# Mutating an antibody against an acidic face of a Cellulophaga dehydratase

One glutamate stood out at this site: set on a β-strand among other acidic residues, it pointed toward the antibody's third heavy-chain loop. It belonged to the target, a putative pterin-4-alpha-carbinolamine dehydratase from Cellulophaga. The binder was an antibody Fv, a pair of heavy and light variable domains. Binding was never measured, and every structure and outcome here came from computational prediction.

Target sequence: MEALSILEIERILEQLDGWEYIDGAIETSFQFENFKEAFTIMTRIAFECEAQGHHPDWSNVYNSLHIRLNTHDVEGVTEKDFRLARAIESIVDSE

Starting design: VH: QVQLVQSGAEVKKPGASVKVSCKASGYSNKIIYINWMRQAPGQGLEWMGWIENGDGETKYADKFQGRVTFTLDTSISTAYMELSRLRSDDTAVYYCARALSPFSYLDYWGQGTLVTVSS VL: DVVMTQSPLSLPVTLGQPASISCRSSQSLIDSLGLSRLHWYLQKPGQSPQLLIYKAPIRFSGVPDRFSGSGSGTDFTLKISRVEAEDVGVYYCMQSTQSPFTFGQGTKLEIK

This is the structural model for those sequences.
Amino acid sequence: MEALSILEIERILEQLDGWEYIDGAIETSFQFENFKEAFTIMTRIAFECEAQGHHPDWSNVYNSLHIRLNTHDVEGVTEKDFRLARAIESIVDSE
Amino acid sequence: QVQLVQSGAEVKKPGASVKVSCKASGYSNKIIYINWMRQAPGQGLEWMGWIENGDGETKYADKFQGRVTFTLDTSISTAYMELSRLRSDDTAVYYCARALSPFSYLDYWGQGTLVTVSS
Amino acid sequence: DVVMTQSPLSLPVTLGQPASISCRSSQSLIDSLGLSRLHWYLQKPGQSPQLLIYKAPIRFSGVPDRFSGSGSGTDFTLKISRVEAEDVGVYYCMQSTQSPFTFGQGTKLEIK
């Protein structure tokens, strides 16, 4: 599995509003109403990460959730990152 | 789809203040940066700064520091730009635009708000 | 401040012909990924600016493929392969590498 080129990454991002390619990863930030809501979403995302076998570099402060996705094996962004990003968006939209 | 809708045109006297609104819609739960620009008649674009819609962090261009204030009303997804101590050379169209990070391109722009400062 | 210099400032073009606009920055715009934080906007008459190209060569969603960007570091070019009537307006480059973000002076493209 190879890292996607910059142009390939940006092309896929056209269909994934709110994510940006920064410093070797795709990133987004969410803000929820409160900590309980943010933690619930993180828990749902965590189960999806286990199902896909792919995990974010992420941080949470109160109601804010910042997510970075890349593929360490290739030191870049791959289809695995986009697959997880799409699942994250689906989970957030289901709220 | 992402939209930014600004308040209507304003006429002000020198020394007054103006507050322009920018209502952002078409995205859910995302932290974004509302950037403010202005364009004097027949002139180019000038960046004034931004406000992050999360914690309300701001960055002001040095030229406007002390005269401009960005604020939020998160309950209505609206950012505000207030420019004080107006003078005739503040006559311009003021724009808001969205960025996804603090050092990024401006993907969607509001329609602009003409502010005229005259005695 | 990073100074952005565009040339030409006025660009009359015959319909169907190519056009080229240059933008030069006073400092390198390269980020940690090797991309340049240089973006191109078109402001059509009576309208707000719209994003055409970002990070030097990347075309924004919905922008026709006759628009292309090139360059890196300090020297950048926007090209239109075949000018159409709807391309009339003022083109701006912008850097977002450091505050304040700065724009070029604009290039007014007109049909002659």
């Amino acid at each position: 599995m190879e890292a996607l080129s910059i142009l390939e990454i940006e092309r896929i991002l056209e269909q994934l509003d709110g994510w940006e390619y920064i410093d070797g990863a795709i990133e987004t930030s969410f803000q929820f109403e409160n900590f309980k809501e943010a933690f619930t979403i993180m828990t749902r995302i965590a189960f999806e990460c286990e199902a896909q076998g792919h995990h974010p570099d992420w941080s949470n402060v109160y109601n804010s959730l910042h997510i970075r996705l890349n593929t360490h094996d290739v030191e870049g962004v791959t289809e695995k990152d986009f697959r997880l990003a799409r699942a994250i968006e689906s989970i957030v939209d289901s709220e | 789809q992402v939209q930014l809708v600004q308040s209507g045109a304003e006429v002000k006297k020198p020394g007054a203040s103006v507050k322009v609104s920018c209502k952002a819609s078409g995205y859910s739960n995302k932290i974004i940066y509302i950037n403010w620009m202005r364009q004097a008649p027949g002139q180019g674009l000038e960046w004034m700064g931004w406000i992050e819609n999360g914690d309300g962090e701001t960055k002001y261009a040095d030229k406007f520091q002390g005269r401009v204030t960005f604020t939020l009303d998160t309950s209505i997804s609206t950012a505000y730009m207030e420019l004080s101590r107006l003078r005739s050379d503040d006559t311009a169209v003021y724009y808001c635009a969205r960025a996804l990070s603090p050092f990024s391109y401006l993907d969607y722009w509001g329609q602009g708000t003409l502010v005229t400062v005259s005695s | 401040d990073v100074v952005m210099t565009q040339s030409p400032l006025s660009l009359p073009v015959t319909l169907g012909q190519p056009a080229s606009i240059s933008c030069r920055s006073s400092q390198s715009l390269i980020d940690s990924l090797g991309l340049s934080r240089l973006h191109w906007y078109l402001q059509k008459p009576g309208q707000s600016p719209q994003l055409l190209i970002y990070k030097a060569p990347i075309r924004f969603s919905g922008v026709p493929d006759r628009f292309s960007g090139s360059g890196s570091g300090t020297d950048f070019t926007l090209k239109i392969s075949r000018v159409e009537a709807e391309d009339v307006g003022v083109y701006y480059c912008m850097q977002s590498t450091q505050s304040p973000f700065t724009f070029g002076q604009g290039t007014k493209l007109e049909i002659k």

Antibody residues carry H: for the heavy chain or L: for the light chain, and residues without a prefix belong to the target. Numbering is sequential along each chain and follows no antibody scheme.

In the starting model, that glutamate, Glu20, accepted hydrogen bonds from H:Ser101 and H:Ser104 in CDR-H3. CDR-H1 lay along the target strand from Thr28 to Gln31, while the light chain met the helix around Glu10 and the stretch from Tyr21 to Asp23. Each variant was built on, and compared with, the best design up to that point, called the working design.

## 1. H:p.Lys30Ile

The mutation H:p.Lys30Ile was computed to be unfavorable. In CDR-H1, the lysine had rested against Phe30, hydrogen-bonded to Thr28 and formed a salt bridge with Glu89. Isoleucine touched Phe30 and Gly18 but had no polar tip to offer the other partners, which probably explained the setback. Farther away, L:Leu33 lost contact with Tyr21 and Ile22. The lysine stayed.

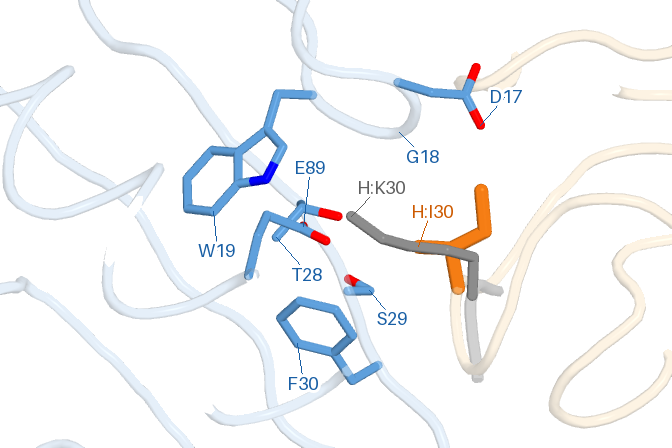
H:p.Lys30Ile near Gly18, Thr28, Phe30 and Glu89, with the old side chain in gray, the new one in orange and target residues in blue. The close-ups each come from a single predicted structure, whose polar contacts are dashed; the text counts only contacts that most of the models share.

## 2. L:p.Ile58Phe

In CDR-L2, L:p.Ile58Phe was computed to be roughly neutral. Isoleucine had leaned on Glu10 in the target helix, and the larger phenylalanine reached Leu7 as well. That extra nonpolar contact brought no clear predicted benefit, so the starting sequence remained the working design.

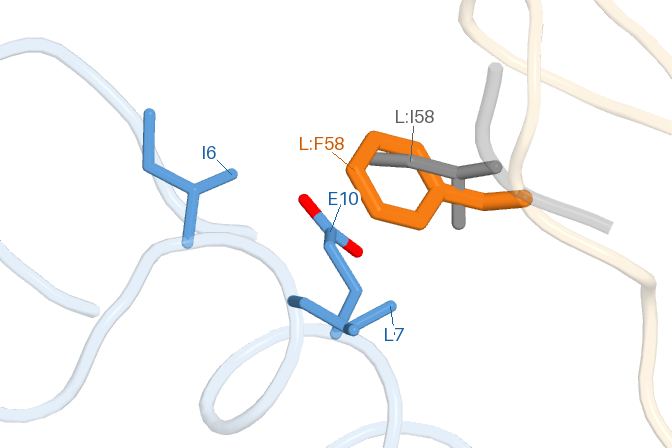
L:p.Ile58Phe beside target residues Ile6, Leu7 and Glu10.

## 3. L:p.Leu33Asp

The variant carrying L:p.Leu33Asp was computed to be favorable. This CDR-L1 leucine had lain against Tyr21, Ile22 and Asp23. Aspartate gave up that packing and placed a negative charge near Asp23, which would normally be repulsive. The contacts did not explain the gain, but the variant became the working design.

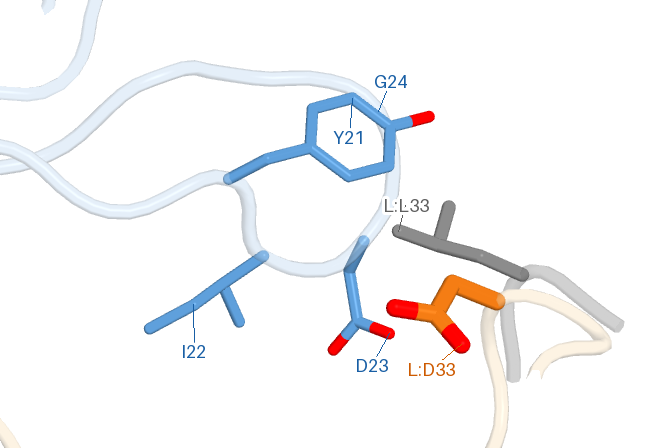
L:p.Leu33Asp alongside Tyr21, Ile22, Asp23 and Gly24 of the target.

## 4. H:p.Leu100Phe + H:p.Ser104Val

Together, H:p.Leu100Phe + H:p.Ser104Val were computed to be strongly unfavorable. In CDR-H3, phenylalanine spread from the leucine's contact with Gly18 onto Asp17 and Glu20. Valine still touched Glu20 but could not donate the serine's hydrogen bond. H:Lys30 also shifted, leaving Gly18 and trading its hydrogen bond with Thr28 for one with the Asp17 backbone.

Crowding by the ring, or a nonpolar group against a carboxylate, could have been responsible. The pair did not separate these possibilities, and both mutations were dropped.

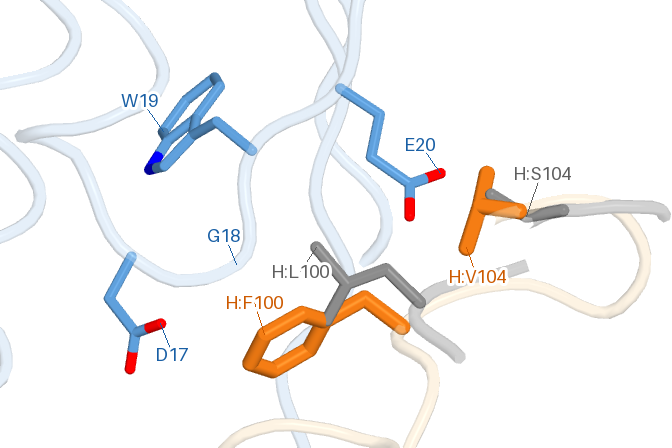
H:p.Leu100Phe + H:p.Ser104Val with the target segment from Asp17 to Glu20.

## 5. H:p.Asp55Asn + H:p.Tyr105Arg

The combination H:p.Asp55Asn + H:p.Tyr105Arg was computed to be favorable. The CDR-H3 tyrosine had only grazed Glu20, whereas arginine formed a salt bridge with it. In CDR-H2, asparagine remained as marginal to Gln31 as aspartate had been, although the backbone of neighboring H:Gly54 gained a hydrogen bond to that residue.

Both mutations shifted the antibody's charge in the positive direction, which plausibly suited this acidic surface. Neither was tested alone, and both entered the working design.

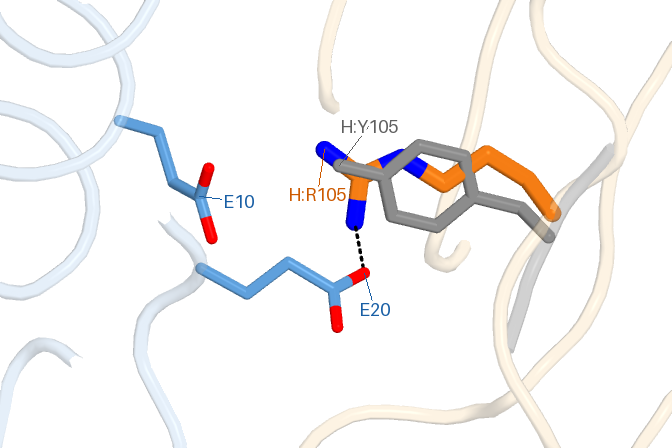
H:p.Tyr105Arg shown with target residues Glu10 and Glu20.

## 6. H:p.Lys30Gln

Little change was computed for H:p.Lys30Gln. Glutamine preserved the lysine's packing against Gly18 and Phe30 and its hydrogen bond to Thr28, though not its bond to the Gly18 backbone. The Glu89 salt bridge became a hydrogen bond, and H:Ser28 also bonded to Glu89. Set beside the isoleucine result, this suggested that a long side chain with a polar end mattered more than charge itself. The working design kept lysine.

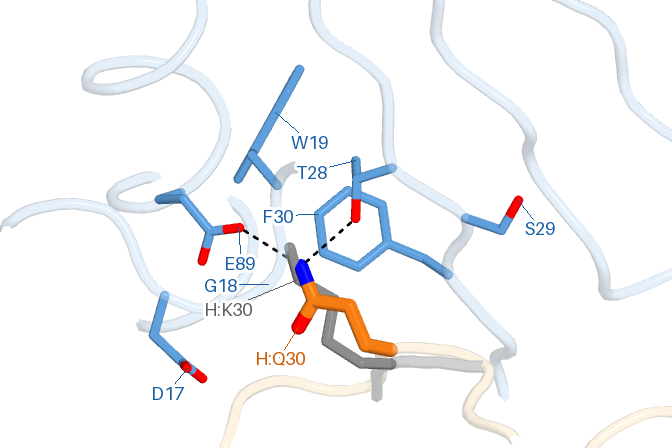
H:p.Lys30Gln among target residues including Gly18, Thr28, Phe30 and Glu89.

## 7. L:p.Ile58Phe

Made on the updated working design, L:p.Ile58Phe was computed to be favorable. Where isoleucine touched only Glu10, the ring now lay against Ile6, Leu7 and Glu10. It had not reached Ile6 in variant 2, so fuller coverage of the helix's nonpolar patch may have made the difference. The same mutation had fared differently once other positions changed, and this time it was carried forward.

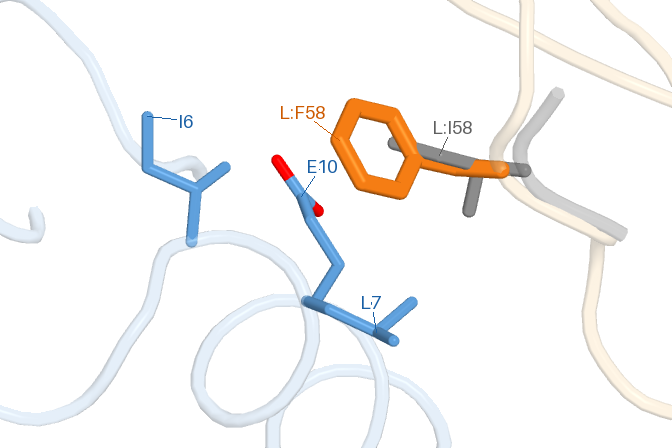
L:p.Ile58Phe next to the target helix at Ile6, Leu7 and Glu10.

## 8. L:p.Phe58Trp

Enlarging that ring with L:p.Phe58Trp was computed to be unfavorable. Tryptophan met the same residues, Ile6, Leu7 and Glu10, but L:Lys55 lost its salt bridge to Glu10 and L:Ser32 lost its hydrogen bond to Asp23. The bulkier indole may have nudged the light chain away from those polar partners without finding any new ones. Phenylalanine was retained.

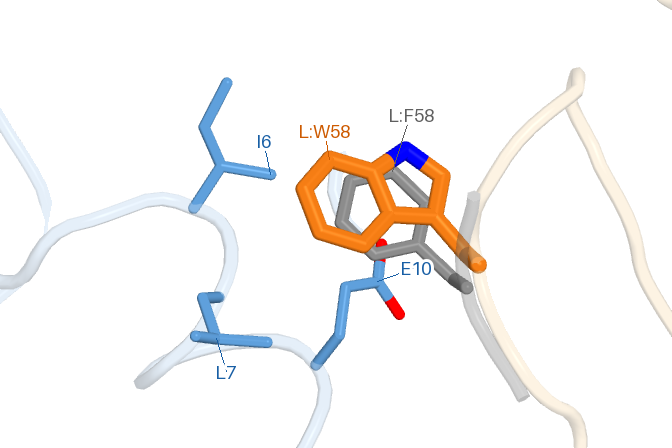
L:p.Phe58Trp with Ile6, Leu7 and Glu10 of the target.

## 9. H:p.Asn55Tyr + H:p.Leu100Trp

A strongly unfavorable effect was computed for H:p.Asn55Tyr + H:p.Leu100Trp. Asparagine had merely brushed Gln31, while tyrosine reached Val61 and Ser64 and hydrogen-bonded to the Val61 backbone. Tryptophan added Asp17 to the leucine's contacts with Gly18 and Glu20.

Alongside these additions, H:Ser28 lost its hydrogen bond to Asp93, and H:Lys30 again left Gly18 and exchanged its Thr28 bond for one to the Asp17 backbone. The resemblance to variant 4 hinted that an aromatic ring fitted poorly in place of H:Leu100, although neither variant isolated that change. The pair was discarded.

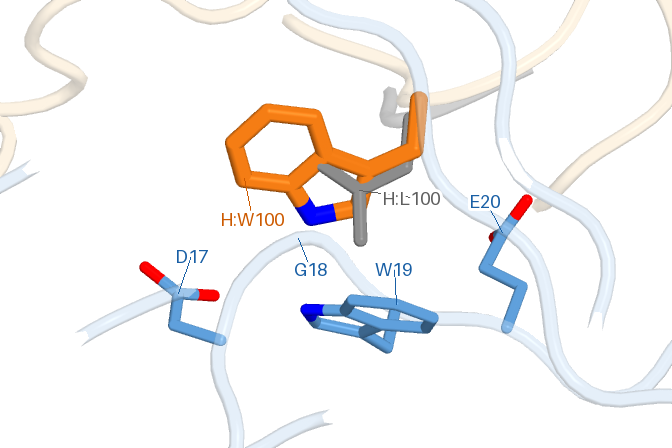
H:p.Leu100Trp beside target residues Asp17, Gly18, Trp19 and Glu20.

## 10. H:p.Ser28Gly

The CDR-H1 mutation H:p.Ser28Gly was computed to be about neutral. Serine had hydrogen-bonded to Asp93, and glycine made no lasting contact with the target. H:Lys30 moved its hydrogen bond from Thr28 to the Asp17 backbone while still touching Thr28. The lost bonds therefore seemed dispensable, making them unlikely to explain variant 9 by themselves. Serine stayed in place.

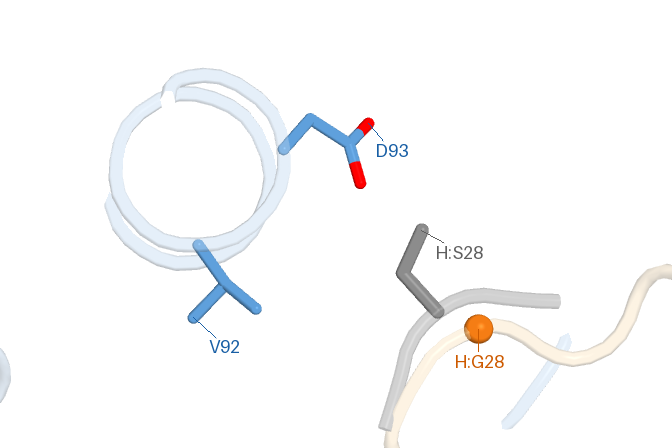
H:p.Ser28Gly near Val92 and Asp93 of the target.

## 11. L:p.Tyr54Phe

No appreciable difference was computed for the framework mutation L:p.Tyr54Phe. Removing the hydroxyl ended the hydrogen bond to Glu10, but the ring still rested against that residue. L:Ser61 also slipped away from Glu14. The ring apparently supplied most of what this position contributed, perhaps because Glu10 still had L:Lys55 as a polar partner. The working design was unchanged.

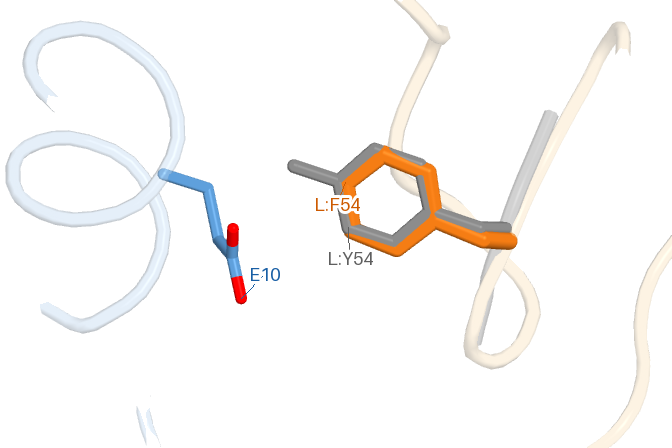
L:p.Tyr54Phe next to target residue Glu10.

## 12. L:p.Ser32Arg + L:p.Asp33Thr

In CDR-L1, L:p.Ser32Arg + L:p.Asp33Thr was computed to be strongly unfavorable. Arginine replaced the serine's hydrogen bond to Asp23 with a salt bridge, and threonine kept the aspartate's contact with Asp23 while removing the like charge. Both looked like chemical improvements, so the contacts left the result unexplained. As in variant 3, simple charge matching was a poor guide around Asp23. Neither mutation was kept.

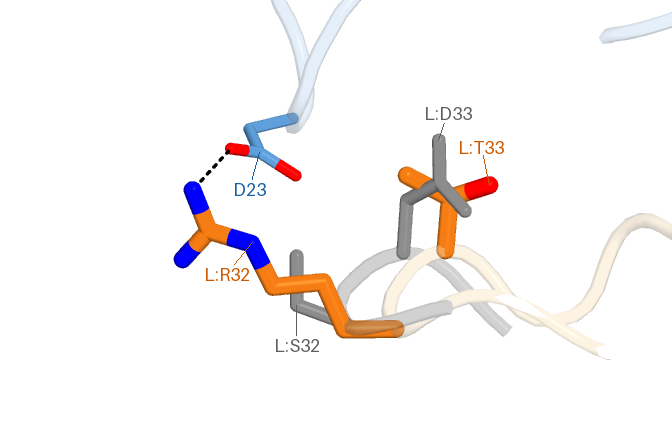
L:p.Ser32Arg + L:p.Asp33Thr around target residue Asp23.

## 13. H:p.Tyr27Lys + H:p.Ile31Asp

The variant H:p.Tyr27Lys + H:p.Ile31Asp was computed to be unfavorable by a wide margin. Neither H:Tyr27 nor its replacement held a stable contact with the target. H:Ile31, however, had packed along Ser29, Phe30 and Gln31 and formed a backbone-to-backbone hydrogen bond with Ser29. Aspartate lost all of this, and the contacts of H:Ser28 with Asp93 and L:Ser61 with Glu14 disappeared too.

Branched, nonpolar isoleucine generally suits strand pairing much better than aspartate. Its loss was the likelier cause, although the lysine could also have altered the shape of CDR-H1. Both original residues stayed.

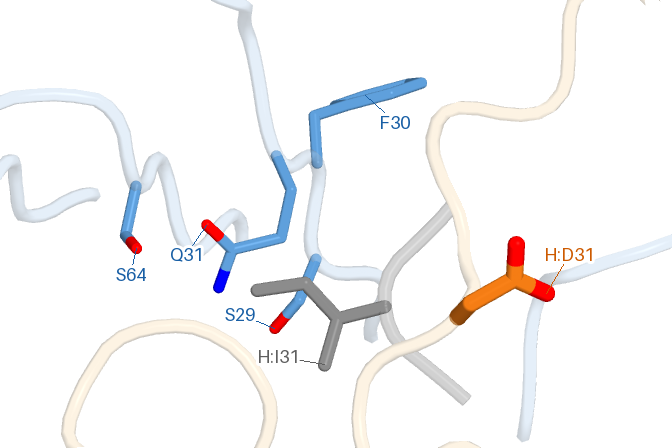
H:p.Ile31Asp with target residues Ser29, Phe30, Gln31 and Ser64.

## 14. H:p.Arg98Lys + L:p.Arg59Asp

Changing both chains with H:p.Arg98Lys + L:p.Arg59Asp was computed to be unfavorable. Lysine kept the positive charge in CDR-H3 but lost the arginine's salt bridge to Asp17, possibly for lack of reach. H:Asp107 also ceased to lie near Asp17. In CDR-L2, both arginine and aspartate only skimmed Glu14. The missing bridge, the added negative charge near an acidic helix, or both could have mattered, and the variant was set aside.

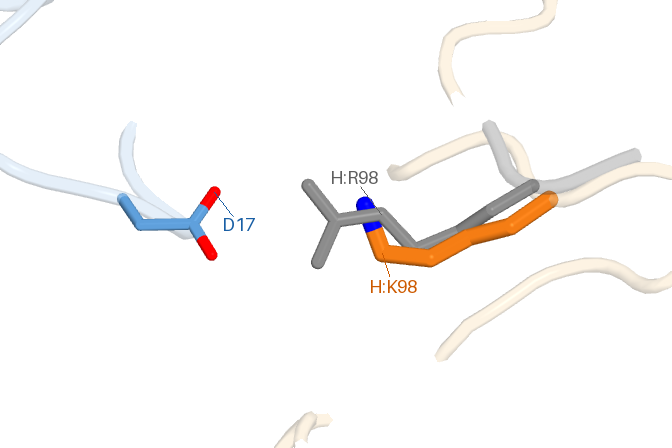
H:p.Arg98Lys shown with Asp17 of the target.

## 15. H:p.Leu100Val

On its own, H:p.Leu100Val was computed to be unfavorable. Valine touched Gly18 and Glu20 just as leucine had, while H:Lys30 left Gly18 and bonded to the Asp17 backbone. The shorter side chain may have filled the space less well. Taken with the aromatic variants, this suggested a preference for leucine's particular size and shape, and leucine remained.

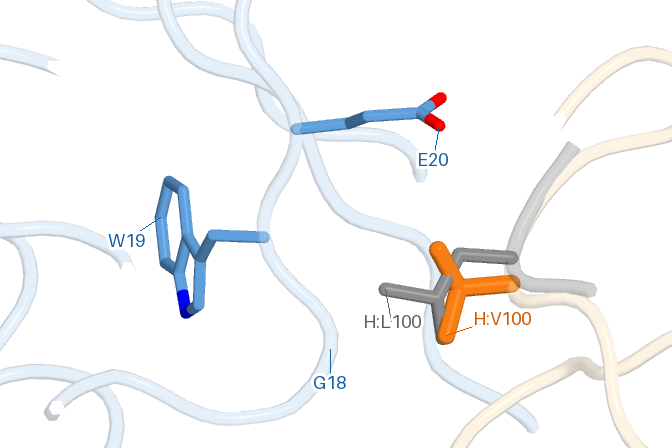
H:p.Leu100Val beside target residues Gly18, Trp19 and Glu20.

## 16. L:p.Arg59Asn

The computed effect of L:p.Arg59Asn was essentially neutral. Like arginine, asparagine made only glancing contact with Glu14. A positive charge seemed unnecessary at this edge of the interface, but removing it offered no advantage and the mutation was not adopted.

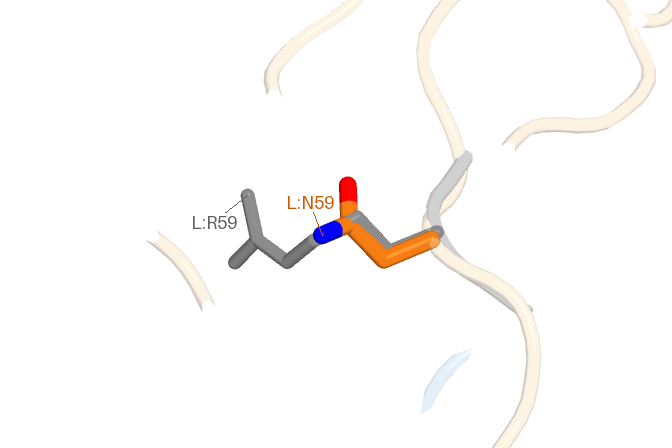
L:p.Arg59Asn, with no target residue near enough to be drawn.

## 17. L:p.Arg59Lys

The conservative mutation L:p.Arg59Lys was computed to make little difference. Lysine preserved both the charge and the faint contact with Glu14, and it formed no salt bridge there either. The working design kept arginine.

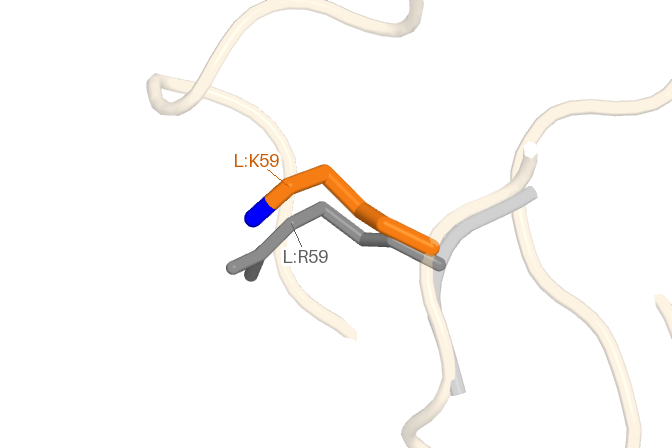
L:p.Arg59Lys, shown without target residues because none lay close enough.

## 18. L:p.Arg59Tyr

With L:p.Arg59Tyr, the design was computed to be about level with the working design. Tyrosine, like arginine, scarcely reached Glu14, and L:Ser61 lost its contact with that residue. Tolerance of an amide, an amine and an aromatic ring suggested that this side chain contributed little to the interface. Arginine stayed.

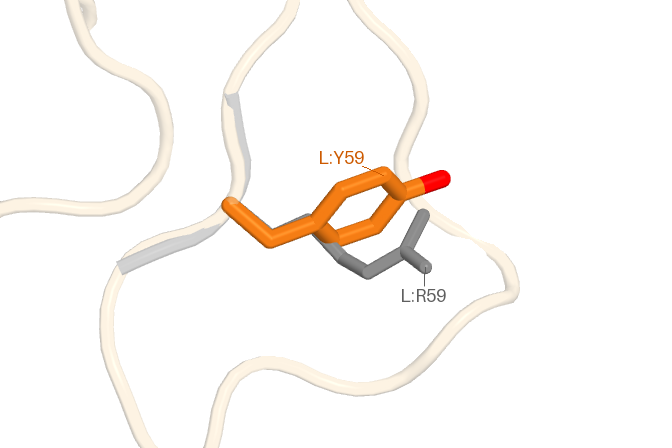
L:p.Arg59Tyr, with the target too distant to appear.

## The final design

The best design overall came from variant 7 and carried H:p.Asp55Asn + H:p.Tyr105Arg + L:p.Leu33Asp + L:p.Ile58Phe. It was computed to be far more favorable than the start, and its interface was predicted with confidence.

Final sequence: VH: QVQLVQSGAEVKKPGASVKVSCKASGYSNKIIYINWMRQAPGQGLEWMGWIENGNGETKYADKFQGRVTFTLDTSISTAYMELSRLRSDDTAVYYCARALSPFSRLDYWGQGTLVTVSS VL: DVVMTQSPLSLPVTLGQPASISCRSSQSLIDSDGLSRLHWYLQKPGQSPQLLIYKAPFRFSGVPDRFSGSGSGTDFTLKISRVEAEDVGVYYCMQSTQSPFTFGQGTKLEIK

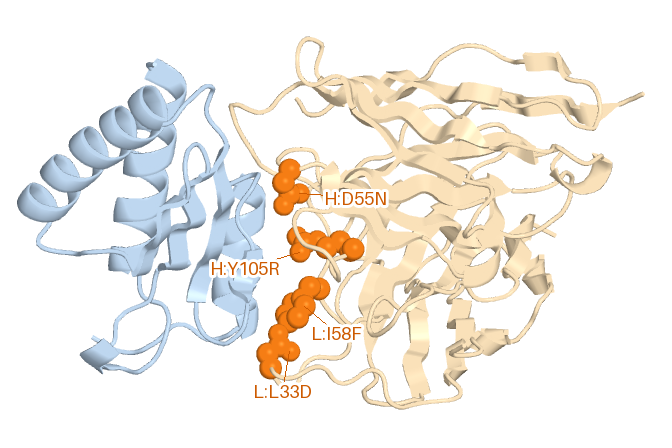
The whole final complex, with the target in pale blue, the antibody in pale orange and side chains that differ from the start as orange spheres.

## What this target wants from a binder

Along the strand from Thr28 to Gln31, the predictions favored designs that kept the backbone pairing of H:Asn29 and H:Ile31, with the isoleucine providing nonpolar packing. Between them, H:Lys30 needed length and a polar tip to reach Thr28 and Glu89. Glutamine served about equally well, but isoleucine did not.

From Asp17 to Glu20, the favored designs offered H:Arg98 to Asp17, the medium-sized H:Leu100 to Gly18, and the hydroxyls of H:Ser101 and H:Ser104 to Glu20. H:Asn55 and H:Arg105 helped as a pair, although the arginine's salt bridge was not among the final model's contacts.

On the helix, the predictions favored L:Phe58 across Ile6, Leu7 and Glu10 once the other mutations were present, with L:Lys55 and the ring of L:Tyr54 also meeting Glu10. Near Asp23 they preferred L:Ser32 with L:Asp33, despite the like charge. H:Ser28 and L:Arg59 tolerated the single mutations tried.

The predictions argued against valine at H:Leu100 and tryptophan at L:Phe58. On the less direct evidence of paired mutations, they also discouraged aromatic rings at H:Leu100, valine at H:Ser104, aspartate at H:Ile31, lysine at H:Arg98, and arginine with threonine opposite Asp23.